User: The target is 4-carboxymuconolactone decarboxylase from Desulfurella: MRPNMIKNAHDLILDMEKNFSDINNKSENKGKVFQDFLDEVFKDSHLDAKTKALIGVALSVQKQCKWCITYSVNLALKNGATKEEIHEAGWVAVALGGFSAYTYMQILAKSLNDLTK

The starting binder is a nanobody: QVQLQESGGGLVQAGGSLRLSCTTSGFFSSRNDMSWFRQAPGEEREFVGAISSARGNTYYADSVKGRFTISRDNAKNTFYLQMNSLKTEDTAVYYCAASLVYPRDYHRRDEWDYWGQGTQVTVSS

In silico complex, binder last:
């Protein structure tokens, strides 16, 4: 079992921005509304933004989404999460998702290394 | 793709004030860390200040502390540099910069992914 590795997490995030901007230019208001919804969900509230970002890390590992893992690791770092906290969020996904989620810890580890150099 | 456009530069007397604006575009524009740099003729680009995307913390170079203020308006996708008590030494081209990726050191130019074209600020005595 081997997920295709990402080449570089920094570049993947920049590519995501470019591609989503291209999609939204052809999609009326749908992308804007979705972005506003994401901003509202991830604000400090009963759970702070760091905690919600770490939940996103766990969910993305469980979902086995390389783009989502890289995005969520970056969001967690921006909100002050430590490498250790991010690794632990991924392990929660492994505990509930088993070996297939565990293979996606490789994407989490690569993303952390790329974004913290 | 993210695009940045500065405005508000011009000629001002020493002791005066100017407000620079930087409009941003892009899907993740509300999530950018944002900074201002400046470059005087014959000098390297130097850090002026930054605002973090997550908590809105602001950081300033020692040479501008207490005189310059960075703020943002996410509804307008606009970042501001309020420059007060301007000195002739503040004369430079001012650039806004943005990063989608977590910056490790705000002072380093290579931490910033996107750059505007710059706006000239000239402070006369």
């Amino acid at each position: 079992m081997r997920p295709n590795m990402i080449k570089n997490a920094h570049d993947l995030i920049l590519d995501m921005e470019k591609n989503f901007s291209d999609i939204n230019n052809k999609s009326e208001n749908k992308g804007k509304v979705f972005q506003d919804f994401l901003d509202e969900v991830f604000k400090d509230s009963h759970l702070d933004a760091k905690t919600k970002a770490l939940i996103g890390v766990a969910l993305s590992v469980q979902k086995q989404c390389k783009w989502c893992i890289t995005y969520s690791v970056n969001l967690a770092l921006k909100n002050g999460a430590t490498k250790e906290e991010i690794h632990e969020a991924g392990w929660v996904a492994v505990a509930l998702g088993g070996f297939s989620a565990y293979t996606y810890m490789q994407i989490l580890a690569k993303s952390l290394n790329d974004l913290t150099k | 793709q993210v695009q940045l456009q500065e405005s508000g530069g011009g000629l001002v007397q020493a002791g005066g004030s100017l407000r620079l604006s930087c409009t941003t575009s892009g899907f993740f524009s509300s999530r950018n860390d944002m900074s201002w740099f400046r470059q005087a003729p014959g000098e390297e680009r130097e850090f002026v200040g930054a605002i973090s995307s997550a908590r809105g913390n602001t950081y300033y170079a020692d040479s501008v502390k207490g005189r310059f203020t960075i703020s943002r308006d996410n509804a307008k996708n606009t970042f501001y540099l309020q420059m007060n008590s301007l000195k002739t030494e503040d004369t430079a081209v001012y650039y806004c910069a943005a990063s989608l990726v977590y910056p490790r050191d705000y002072h380093r130019r290579d931490e910033w992914d996107y750059w505007g074209q710059g706006t000239q600020v000239t402070v006369s005595s």

How does it sit on the target?

Model: The structures and binding effects are all predictions and may be mistaken. Numbering runs sequentially along each chain, not by an antibody scheme.

The nanobody lies against target helices, mainly through two loops. In CDR1, Phe27 and Phe28 settle around target Glu17 and Phe20, while Ser30 and Arg31 reach target Asp39. In CDR3, Leu100 and Val101 cover target Ile13, and the backbone of residues 99 to 102 hydrogen-bonds to target Asn74 and Lys78. This design is the first parent, the running best against which each variant is judged.

User: Hypothetically, would Leu100Tyr make binding worse or better?

Model: Neither, as predicted. In CDR3, leucine touches target Ile13, Leu14 and Glu17, whereas tyrosine lies against Ile13, Tyr71 and Lys78, keeping the backbone hydrogen bonds. CDR1 gains some contacts and loses others, so the changes may cancel.

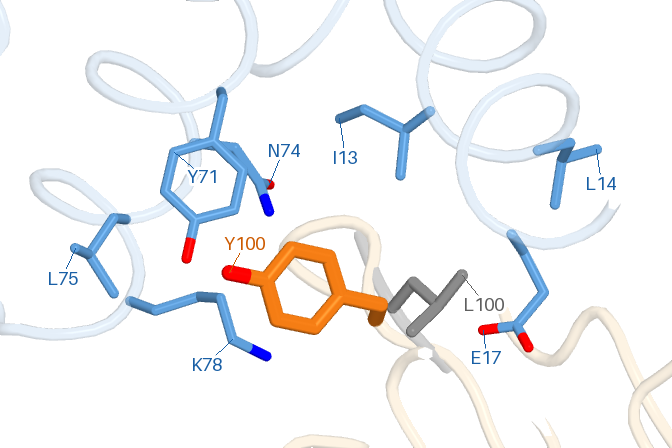
Leu100Tyr, with the old side chain gray, the new one orange, and target residues including Ile13, Tyr71 and Lys78 blue. The close-ups each come from a single predicted structure, whose polar contacts are dashed; only those that persist from model to model count as bonds in the text.

User: Tell me whether the Phe27Val variant gains or loses affinity.

Model: Neither; predicted affinity is about unchanged. The smaller CDR1 side chain gives up target Asn24 and Gly31 but still meets Phe20 and Gln35, and its backbone still bonds to Glu17. Valine apparently preserves enough nonpolar contact.

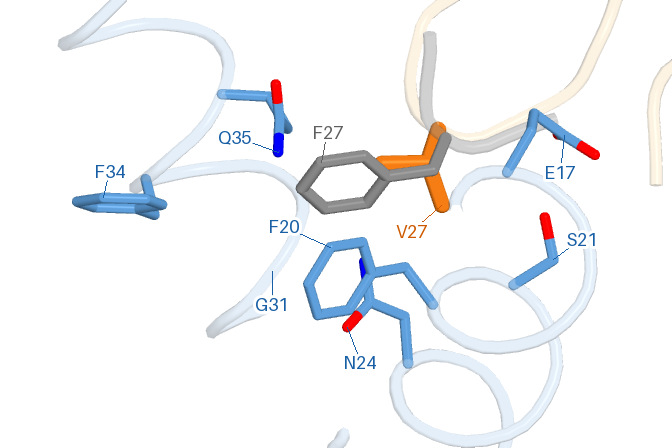
Phe27Val beside target Glu17, Phe20, Ser21 and Gln35.

User: Quick sanity check on Phe27Asn: gain, loss, or wash?

Model: A predicted loss. Asparagine leaves the patch around target Phe20 and hydrogen-bonds to Asp36 and Asp39 instead. Binder Phe28 also loses target Met16, Glu17 and Phe20, suggesting that a small polar residue here cannot keep the loop seated.

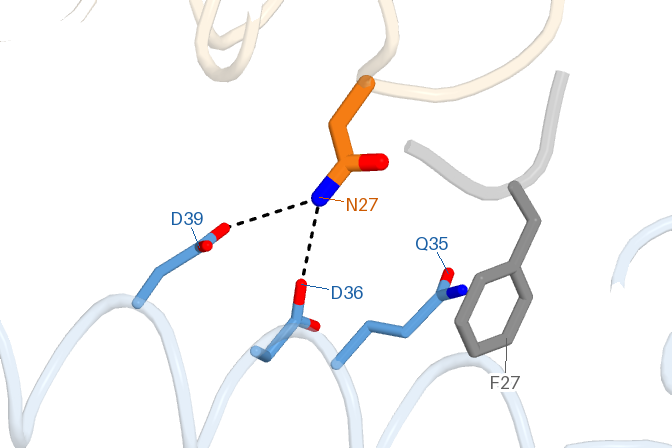
Phe27Asn near target Gln35, Asp36 and Asp39, with the old binder laid onto the new pose.

User: Would His107Tyr make this a worse binder or a better one?

Model: Better, by prediction, and it becomes the parent. Neither residue at this CDR3 position steadily touches the target, and binder Leu100 and Val101 lose contact with target Leu14 and Leu115, respectively. The contacts don't explain the gain.

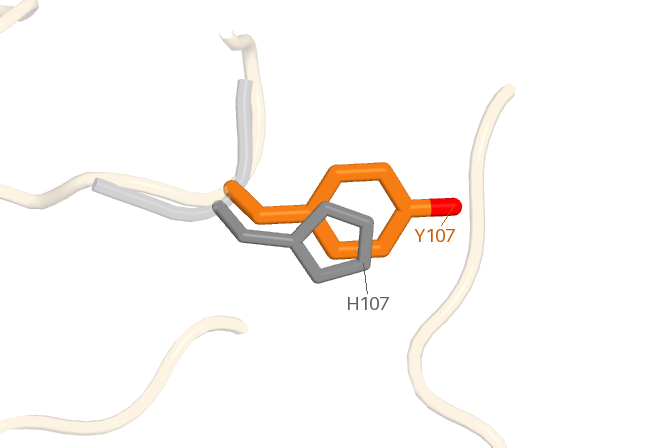
His107Tyr, with no target residue close enough to draw.

User: Does the Arg31Gln variant gain or lose affinity?

Model: It gains predicted affinity, and Gln31 joins Tyr107 in the parent. In CDR1, arginine forms a salt bridge with target Asp39. Glutamine gives that up, keeps the hydrogen bond to target Tyr71 and the backbone bond to Lys78, and now also rests against Tyr71. A shorter, neutral side chain may fit better beside that ring.

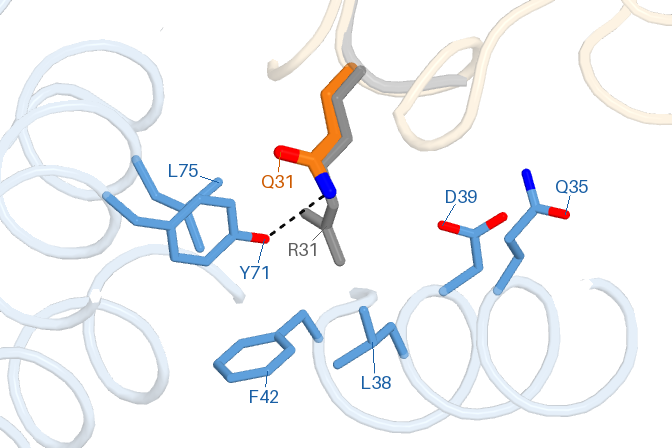
Arg31Gln among target Leu38, Asp39, Tyr71 and Leu75.

User: Quick check on Arg109Glu: gain, loss, or wash?

Model: A computed wash. This CDR3 position has no lasting target contact with either charge, which may be why the reversal is tolerated. Binder Asp113 adds contact with target His10, without evident benefit.

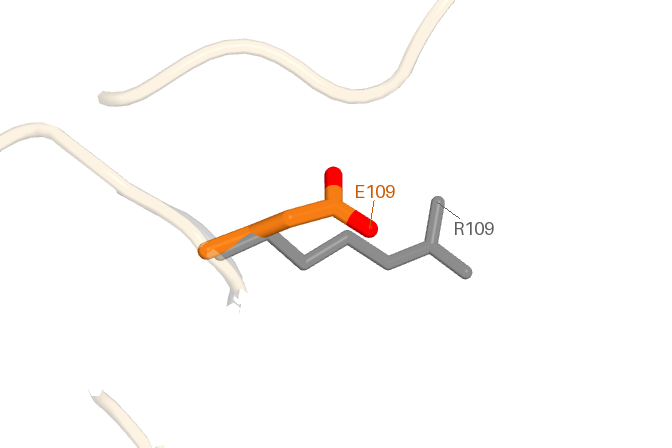
Arg109Glu, with no target residue within drawing range.

User: Hypothetically, is binding worse or better with Phe28Pro?

Model: Far worse, in the prediction. Phenylalanine nestles against target Met16, Glu17, Phe20 and Tyr71, with a backbone bond to Glu17, while proline only grazes Asp39. Binder Phe27 also loses its hold on target Glu17, Phe20 and Ser21. Proline lacks both the aromatic ring and a backbone NH, and probably dislodges this part of CDR1.

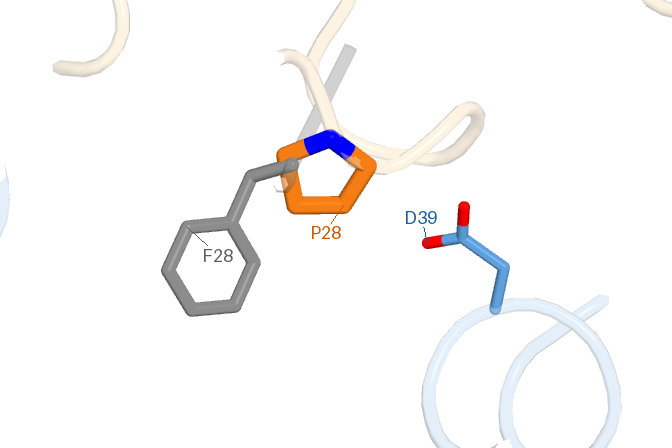
Phe28Pro near target Asp39, with the old binder laid onto the new pose.

User: Tell me whether Phe27Ile gains or loses affinity.

Model: Neither; modelled affinity stays about level. Isoleucine keeps target Phe20, Asn24 and Gln35 and adds contacts including Gly31 and Lys32, but loses Phe34 and the backbone bonds to Glu17 and Gln35. Alongside valine and asparagine, it suggests that hydrophobicity matters more here than a ring.

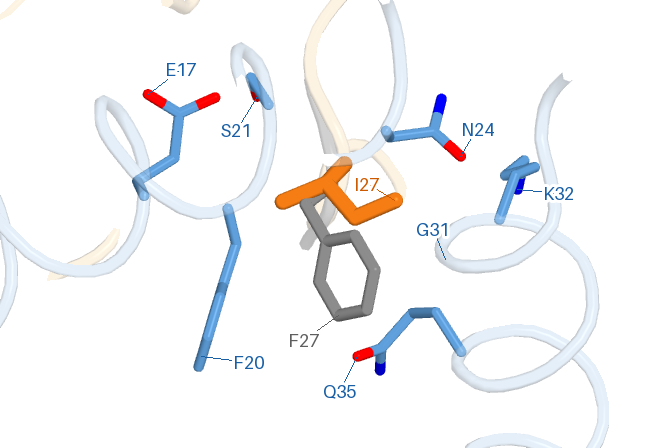
Phe27Ile beside target Phe20, Ser21, Asn24 and Gln35.

User: And Ser99Thr: gain, loss, or wash?

Model: A wash, as modelled. This CDR3 residue loses its backbone bond to target Lys78 and merely brushes it. Binder Ser53 and Ala54 pick up contacts with that lysine, perhaps compensating.

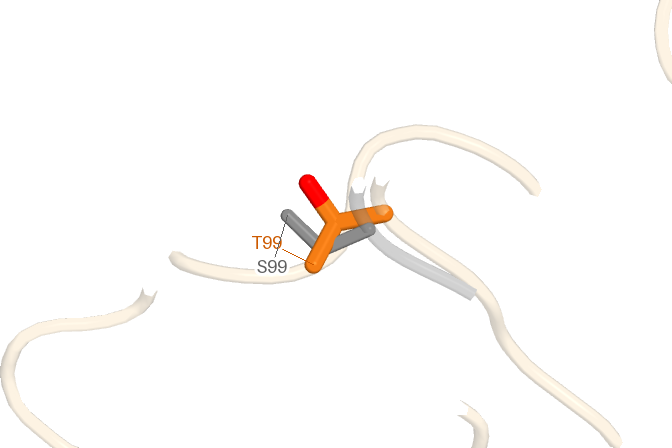
Ser99Thr, with no target residue near enough to show.

User: Would Leu100Asn make binding worse or better?

Model: Worse, by prediction. Asparagine keeps the backbone bonds and adds hydrogen bonds to target Glu17 and Lys78, but loses leucine's packing against Ile13 and Glu17. Binder Phe27 and Phe28 also lose their backbone bonds to target Glu17. The polar contacts seemingly cannot replace the cover that leucine or tyrosine gives target Ile13.

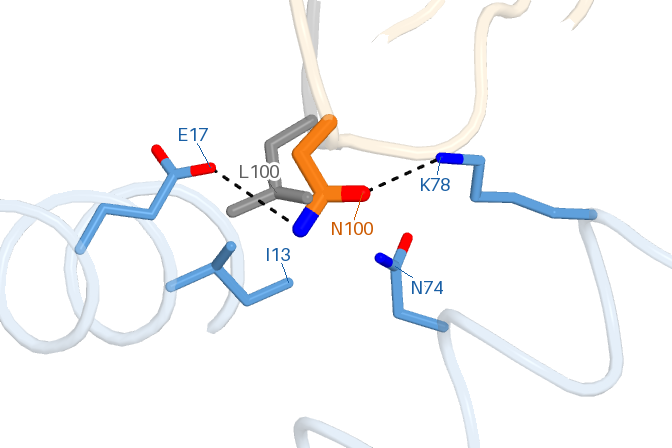
Leu100Asn among target Ile13, Glu17, Asn74 and Lys78.

User: Does the Arg104Gln variant gain or lose affinity?

Model: Neither; expected affinity is much the same. This CDR3 arginine lies along target Thr116 and Lys117 and hydrogen-bonds to their backbone. Glutamine only rests against Thr116, so those bonds at the target's chain end appear to contribute little.

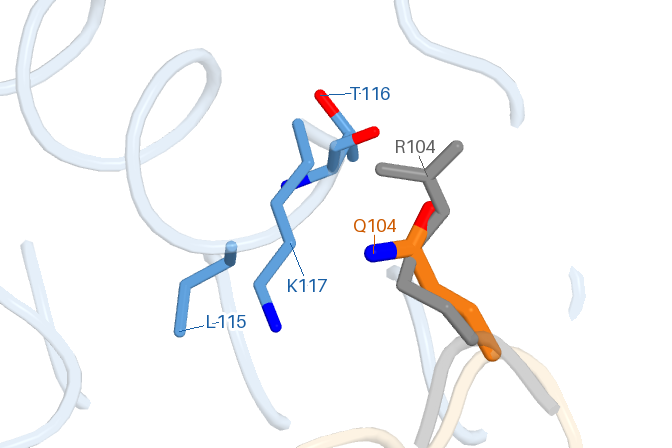
Arg104Gln beside target Leu115, Thr116 and Lys117.

User: Sanity check on Pro103Asn: gain, loss, or wash?

Model: A predicted gain, carried into the parent. Neither residue makes steady target contact, so the contacts leave this unexplained. Removing proline might let CDR3 relax, but that is conjecture.

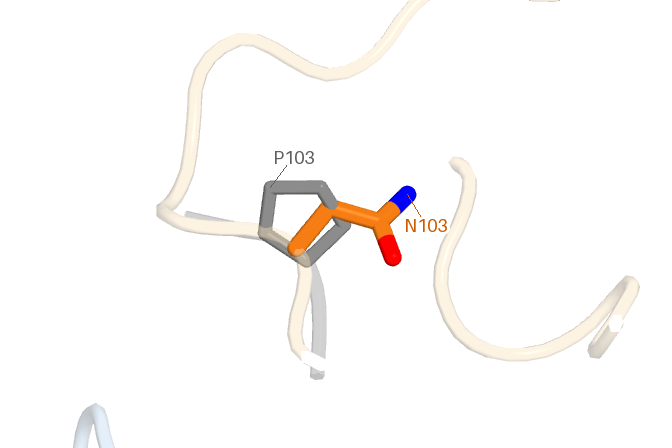
Pro103Asn, with no target residue close enough to draw.

User: Hypothetically, would Tyr114Leu make binding worse or better?

Model: Worse, as computed. Tyrosine at the end of CDR3 leans on target Leu14, while leucine finds no steady contact. Though hydrophobic, it probably lacks the ring's reach.

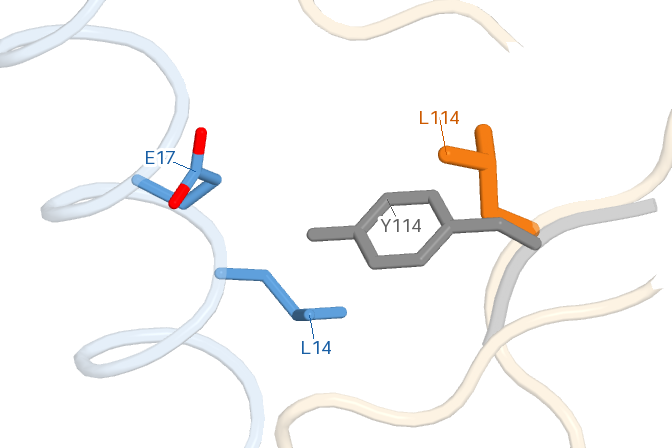
Tyr114Leu near target Leu14 and Glu17.

User: Tell me whether Asp113Asn gains or loses affinity.

Model: Neither; predicted affinity holds about steady. This CDR3 residue loses its hydrogen bond to target His10 but stays against Leu14, suggesting that the charge and that bond are dispensable.

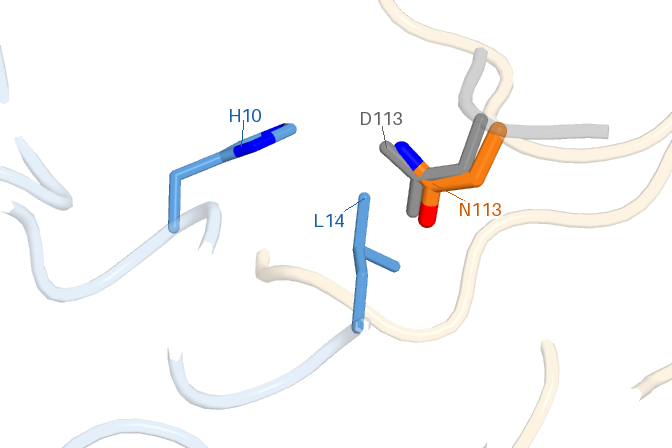
Asp113Asn beside target His10 and Leu14.

User: Quick check on Gly26Glu: gain, loss, or wash?

Model: A predicted loss. In CDR1, glycine skims target Glu17, Ser21 and Gln35. Glutamate makes no steady contact, and binder Phe27 loses its backbone bonds to those same residues. Added bulk, reduced backbone freedom or repulsion from target Glu17 could be responsible.

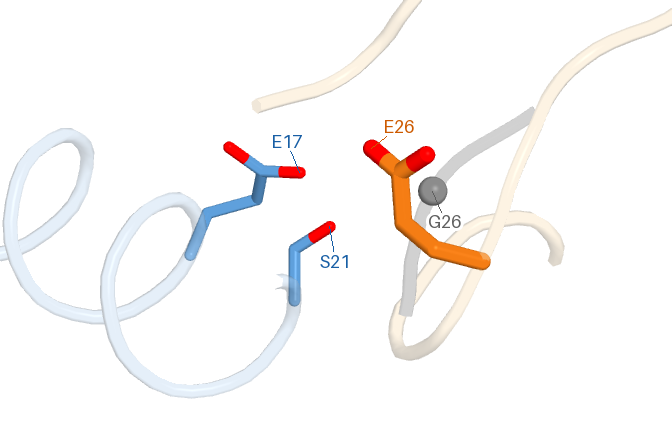
Gly26Glu near target Glu17 and Ser21.

User: Which design comes out best overall?

Model: Arg31Gln+Pro103Asn+His107Tyr is predicted to bind far better than the start, with a confidently modelled interface. Its sequence is: QVQLQESGGGLVQAGGSLRLSCTTSGFFSSQNDMSWFRQAPGEEREFVGAISSARGNTYYADSVKGRFTISRDNAKNTFYLQMNSLKTEDTAVYYCAASLVYNRDYYRRDEWDYWGQGTQVTVSS

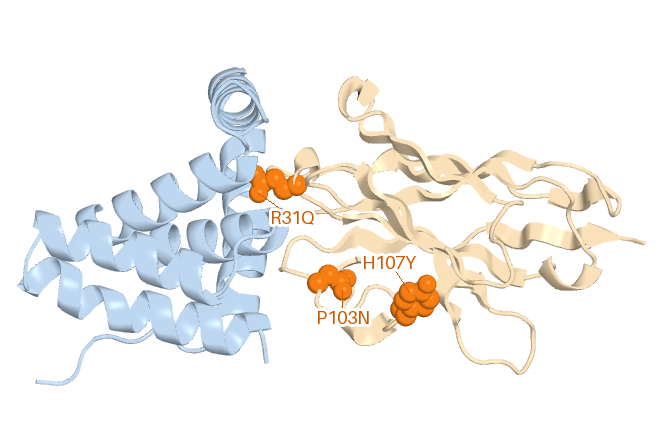
The final complex, with the target pale blue, the binder pale orange, and the Arg31Gln+Pro103Asn+His107Tyr side chains as orange spheres.

User: What does this target want from a binder?

Model: The predictions favor nonpolar side chains against its helices, supported by backbone hydrogen bonds to target Glu17, Asn74 and Lys78. In CDR1, that means Phe28, a hydrophobic residue at 27 (phenylalanine, valine or isoleucine), glycine at 26, and glutamine over arginine at 31, beside target Tyr71. In CDR3, they favor leucine or tyrosine at 100 over target Ile13, and Tyr114 against target Leu14. Binder Asn103 and Tyr107 help for reasons the contacts don't reveal, while positions 99, 104, 109 and 113 tolerate the substitutions tried.

They argue most strongly against proline at binder position 28, and also against glutamate at 26, leucine at 114, and asparagine at 27 or 100, where new hydrogen bonds come at the expense of packing.